Target, a thioesterase from Alphaproteobacteria: MSNRPEPNPKHFYPYMLTMTTRWNDQDIYGHMNNMVYGEMFDTVVNRLLIEHGILDFTTSTHIGLVVASQYQFFEGANYPEELDVGVGIHHLGRTSVGYSFALFRPGKDLAAAQGSYTHVFVERQTHKPTALWPELRQLMREHWLRDGSMPPEP

Starting design, a 90-residue minibinder: GLTKKEKWNKIMRHFLEVELADDLGFKAEWEAKLKAARKELRAAQASPERGSKAGKKKIERLEDKVAFIEGVVEVFEEKIADSKRGLAAL

Here is the predicted structure of the unmutated complex.
Amino acid sequence: MSNRPEPNPKHFYPYMLTMTTRWNDQDIYGHMNNMVYGEMFDTVVNRLLIEHGILDFTTSTHIGLVVASQYQFFEGANYPEELDVGVGIHHLGRTSVGYSFALFRPGKDLAAAQGSYTHVFVERQTHKPTALWPELRQLMREHWLRDGSMPPEP
Amino acid sequence: GLTKKEKWNKIMRHFLEVELADDLGFKAEWEAKLKAARKELRAAQASPERGSKAGKKKIERLEDKVAFIEGVVEVFEEKIADSKRGLAAL
């Protein structure tokens, strides 16, 4: 029995962006570079945080630093496809948030690529870990991954 | 066949076991970084230059680095403990 993850369905992800592909993001065989998928995942995570006022690069005294990541790649996407890129939360600790994300090709219900990473929220100047504040915790509970698991109590 | 509860428990067990294995690996990786960072800090504290402006600044940066990595190790300890509690409850 394989221990490898299977592609997740689109409905798992409560927050979704549609992103364009770029000609220059392809390798010489016309397939999207895997690093581009990582950049798209960063974008959807940061957009969630910025859109809800959790992250502002000009004023925030706290930032999230990635301390673990993992990715699975199932099929390639091609220019000029538009990709749906989603995120949901799967872990909420004292100082940490675990994000699950995936991207989907047009007309496909199963992920072409997916993964997760863990933020540790730190003070910007010192990088000392800081406890998650109530607004951040509430946002994360509201965007919990729809995989049947439940967010922790407040 | 399996009951609804048994199916849920099987799915949840698999998820928790995979997460636990990943987090044990991440913890080990960060523990290695912690050991290296602590060694670096001890070397800076033992340096003849430790009292200079540059030496004091280096020690401060390394102290902050150690504190960060200690916090990251604690995060994975927390995640591991949570997964073990979840598995024990199944």

The site lay across the target's strands and neighbouring loops. In the starting design, binder helix 1 met target V67, A68 and Q70 and reached G148. Helix 2 covered the nonpolar side chains of target L65, V67, A68 and V122, along with H127 and the stretch from H91 to S96. All structures and binding effects were computed, and none was measured.

## Trial 1: F76Y

F76Y was expected to weaken binding greatly, so the starting design remained the working design. On helix 2, F76 had rested against target V67 and A68; with tyrosine, the binder could not be placed reliably. The added hydroxyl may have been costly to bury against these nonpolar residues.

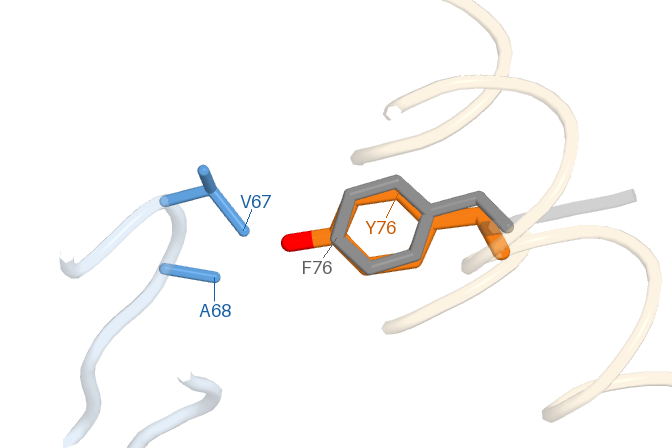
F76Y, with the old side chain in gray, the new one in orange, and target V67 and A68 in blue. Each close-up shows one of several predicted models, with close polar atoms joined by dashes; the text counts only contacts that most of the models share.

## Trial 2: E78K

With E78K, predicted binding was far poorer, and the replacement was dropped. E78, on helix 2, had lain against target G93 and hydrogen-bonded to the backbone of R94. The variant had no dependable bound arrangement. One possible cause was repulsion between the new lysine and the positively charged R94.

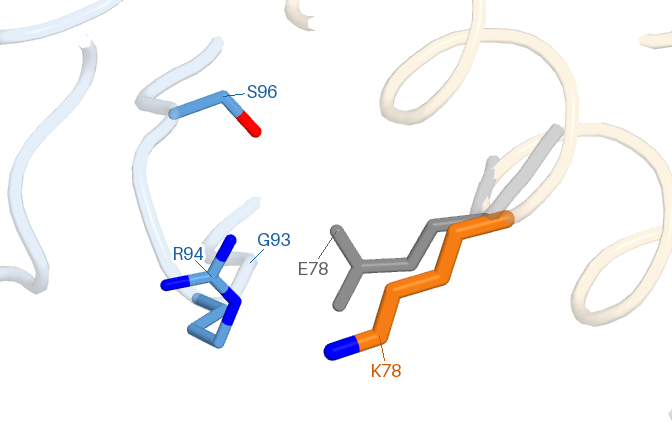
E78K, laid onto the earlier design's pose, with target G93, R94 and S96.

## Trial 3: D22Y

The D22Y variant was predicted to be better able to bind and became the working design. On helix 1, the aspartate's hydrogen bond to target Q70 gave way to tyrosine packing against the same residue. Elsewhere, binder H14 gained a hydrogen bond to the backbone of target R4, while binder F15 packed against target H90 and binder E19 hydrogen-bonded to it. A broad ring against the glutamine may have seated the whole helix better.

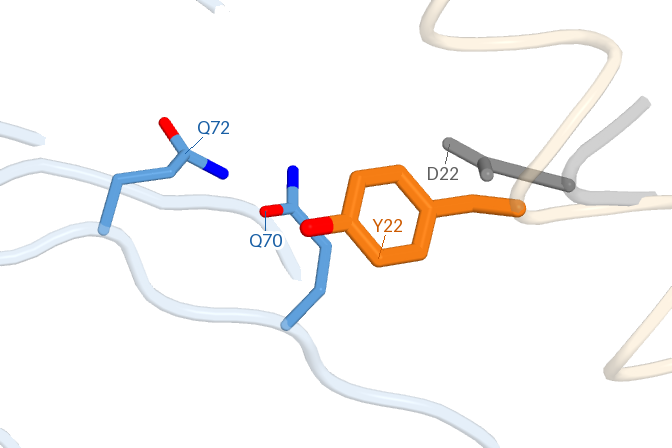
D22Y with target Q70 and Q72.

## Trial 4: H14W

H14W gave a binder modelled as looser than the working design and was not kept. H14, on helix 1, had touched target N3 and hydrogen-bonded to the R4 backbone. Tryptophan instead leaned on target E6. Its bulk was apparently a poor exchange for a hydrogen bond to this polar loop.

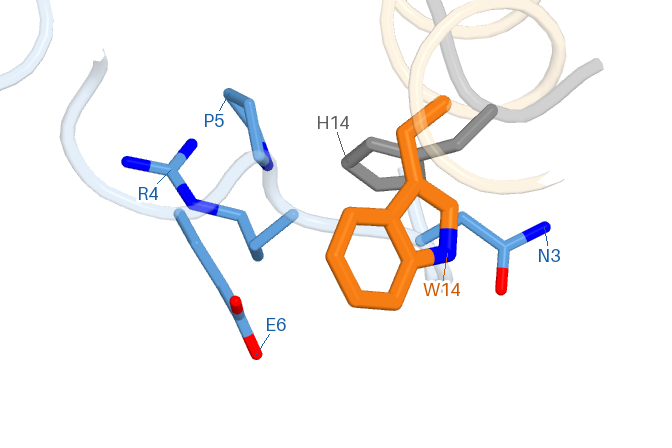
H14W with target N3, R4, P5 and E6.

## Trial 5: V75Q

V75Q was expected to weaken binding and was set aside. V75, on helix 2, had packed against target S96. Glutamine kept that contact, added a hydrogen bond to S96 and reached target V120, so the contacts alone did not explain the result. A longer, polar side chain may have been crowded there, or costly to strip of water.

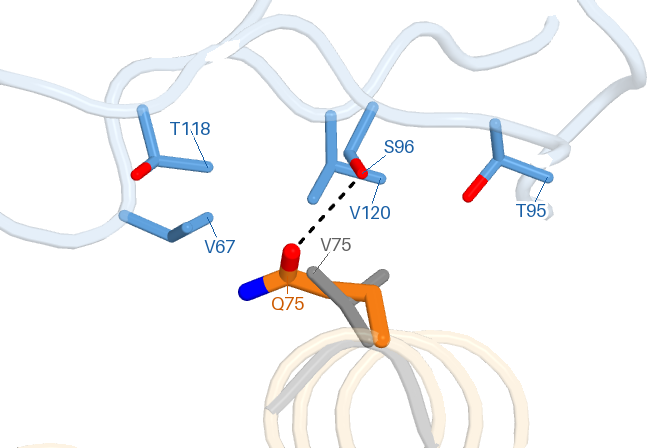
V75Q with target V67, T95, S96, T118 and V120.

## Trial 6: F68Q

With F68Q, computed binding was much poorer, and phenylalanine stayed. Its ring on helix 2 had spanned target L65, V122 and H127. Glutamine retained H127 and hydrogen-bonded to the backbone of target T126, but lost both aliphatic partners. The new bond probably could not repay the loss of hydrophobic burial.

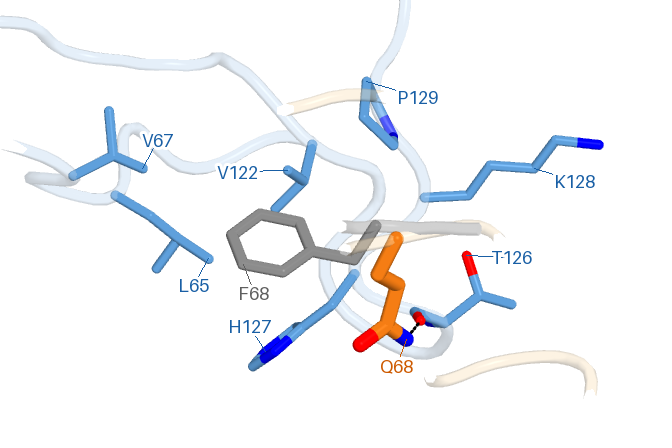
F68Q with target L65, V67, V122 and T126 through P129.

## Trial 7: E19A

The E19A variant was predicted to be about as able to bind, leaving the working design unchanged. Alanine removed the hydrogen bond from this helix 1 position to target H90 and made no lasting contact. Binder F15 also lost H90, while binder V18 gained target N3. The glutamate's bond seemed to contribute little, as is common when water can take a partner's place.

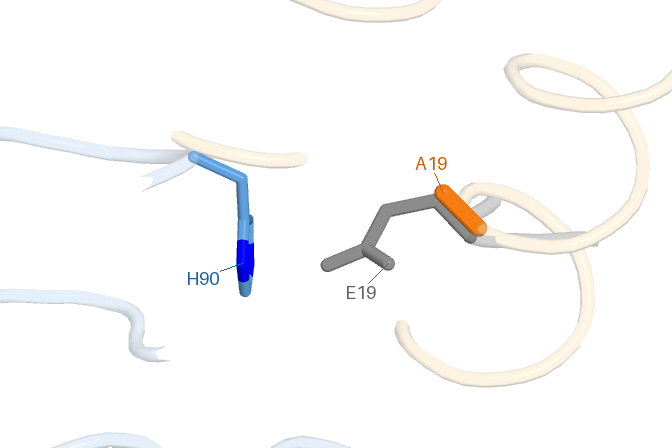
E19A with target H90.

## Trial 8: V72T

V72T was modelled as roughly on par with the working design and was not carried forward. Both residues packed against target V67 from helix 2, and threonine's similar branched shape probably preserved the fit. Binder F68 picked up target V67 and V120, while binder E78 lost its contact with target G93.

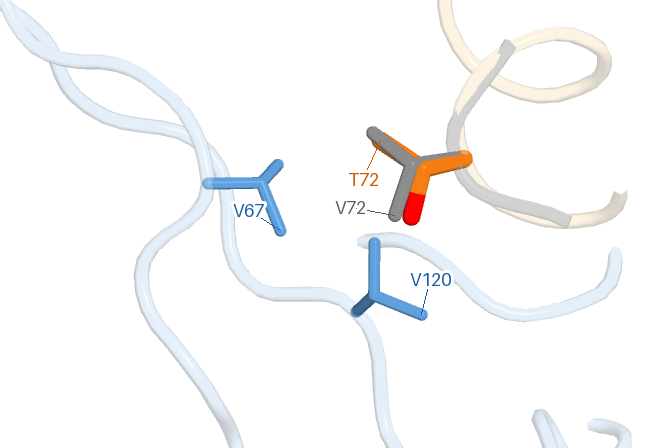
V72T with target V67 and V120.

## Trial 9: F76N

F76N was expected to weaken binding sharply and was discarded. Phenylalanine had covered target V67 and A68, whereas the smaller, polar asparagine yielded no trustworthy placement of the binder. Together with F76Y, this suggested that the spot needed a wholly nonpolar side chain, and that an aromatic ring alone was not enough.

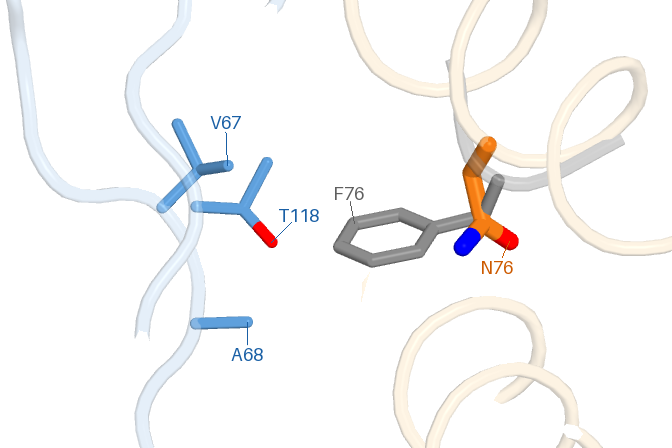
F76N, laid onto the earlier design's pose, with target V67, A68 and T118.

## Trial 10: Y22R

With Y22R, predicted binding was poorer, so tyrosine was retained. Arginine still packed against target Q70 and added a hydrogen bond to it. Binder E19 lost its bond to target H90, though E19A had suggested that this mattered little. Aspartate and arginine had both hydrogen-bonded to Q70 and both trailed tyrosine, pointing to ring packing as the useful feature.

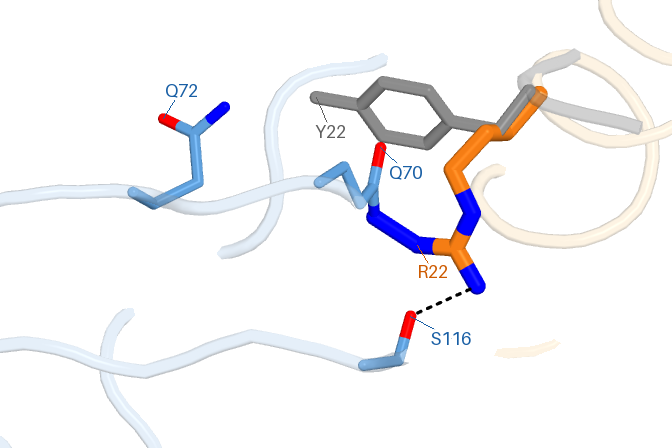
Y22R with target Q70, Q72 and S116.

## Trial 11: E19T

The E19T variant was computed to bind about equally well, and the working design stood. Like alanine, threonine gave up the hydrogen bond to target H90 and found no stable partner. This supported the inference that the bond was dispensable in this design.

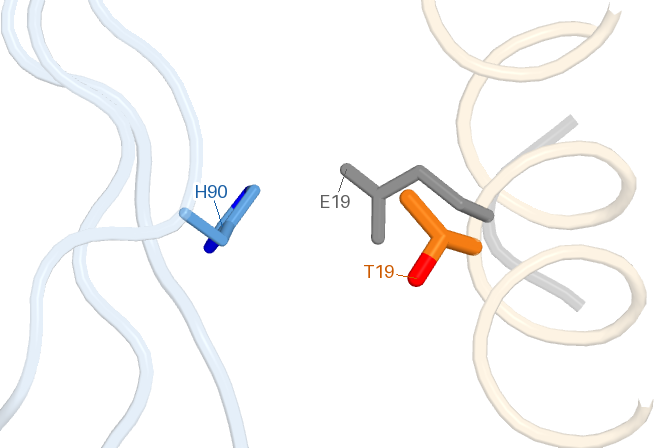
E19T with target H90.

## Trial 12: E17L

E17L left predicted affinity about level with the working design and was not adopted. E17, on helix 1, had only grazed target N3, and leucine made no persistent contact. The position probably lay too far toward the rim for charge or hydrophobicity to count.

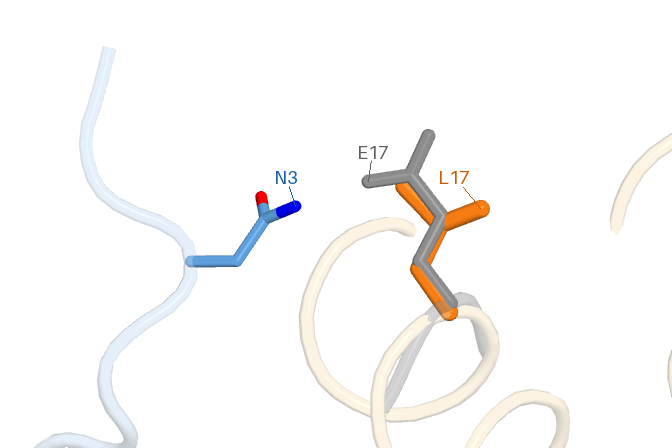
E17L with target N3.

## Trial 13: H14N

H14N was expected to improve binding, and the working design became D22Y+H14N. Asparagine gave up histidine's contact with target N3 but kept the hydrogen bond to the R4 backbone. It also packed against target E6 and bonded to its backbone. The compact amide, both donor and acceptor, seemed to match this loop's main chain better than either histidine or tryptophan. Elsewhere, binder W8 gained target R146, and binder E78 lost its contacts with target G93 and R94.

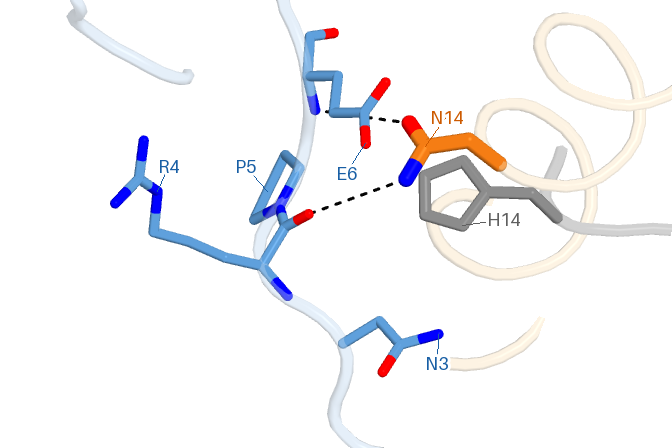
H14N with target N3, R4, P5 and E6.

## Trial 14: F26M

With F26M, modelled binding was poorer, and the replacement was left out. F26, on helix 1, had covered target A68 and S69, whereas methionine reached only A68. Binder Y22 gained target A68 and a bond to the S69 backbone, and binder E78 regained its bond to target R94. However, binder M12 and E19 lost target S149 and H90, respectively. A flexible chain may have supported the helix less well than the rigid ring.

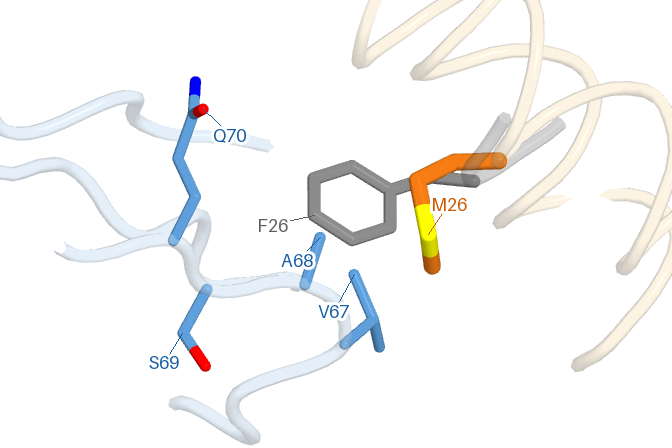
F26M with target V67, A68, S69 and Q70.

## Trial 15: V75A

The V75A variant was predicted to be better able to bind, and the replacement was kept. Valine had pressed against target S96, while alanine only brushed target H91, S96 and V120. Binder E78 recovered its contact with target G93 and its bond to the R94 backbone. Since the larger glutamine had fared worse, a small side chain may have let helix 2 settle more comfortably.

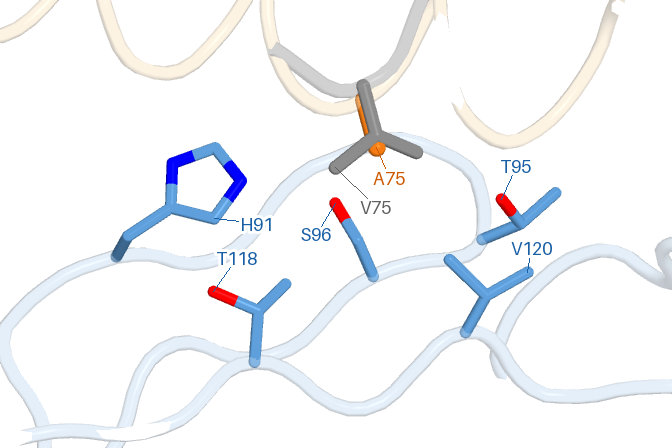
V75A with target H91, T95, S96, T118 and V120.

## The final design and the target's preferences

The best design carried H14N+D22Y+V75A and was predicted to bind far better than the start, with a confidently modelled interface.

Final sequence: GLTKKEKWNKIMRNFLEVELAYDLGFKAEWEAKLKAARKELRAAQASPERGSKAGKKKIERLEDKVAFIEGVVEAFEEKIADSKRGLAAL

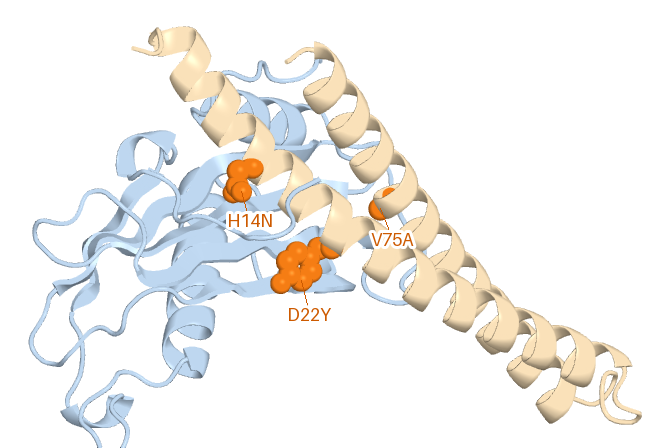
The whole final complex, with the target in pale blue, the binder in pale orange, and the side chains of H14N+D22Y+V75A as orange spheres.

The predictions favored a nonpolar core over the target's strands, with binder F68 on L65, V67 and V122, binder F76 on V67 and A68, and binder F26 on A68. Binder W30 and V72 also met target V67, and position 72 tolerated threonine. Around this core, the binder did best with tyrosine at 22 against target Q70, a small amide at 14 for the backbone of target R4 and E6, and alanine at 75 opposite target S96. Glutamate was preferred to lysine at 78, although its contacts came and went.

Binder positions 17 and 19 tolerated the replacements tried, though E19 bonded to target Q70, H90 and S116 in the final model. Packing by binder W8, F15 and W30 went untested, as did the final salt bridges from binder D64 to target K128 and from binder E74 to target R94.

For the binder, the predictions argued against polar groups at 68 or 76, even a single added hydroxyl at 76. They also disfavored lysine at 78, added bulk at 14 or 75, and flexible chains in place of the rings at 22 and 26.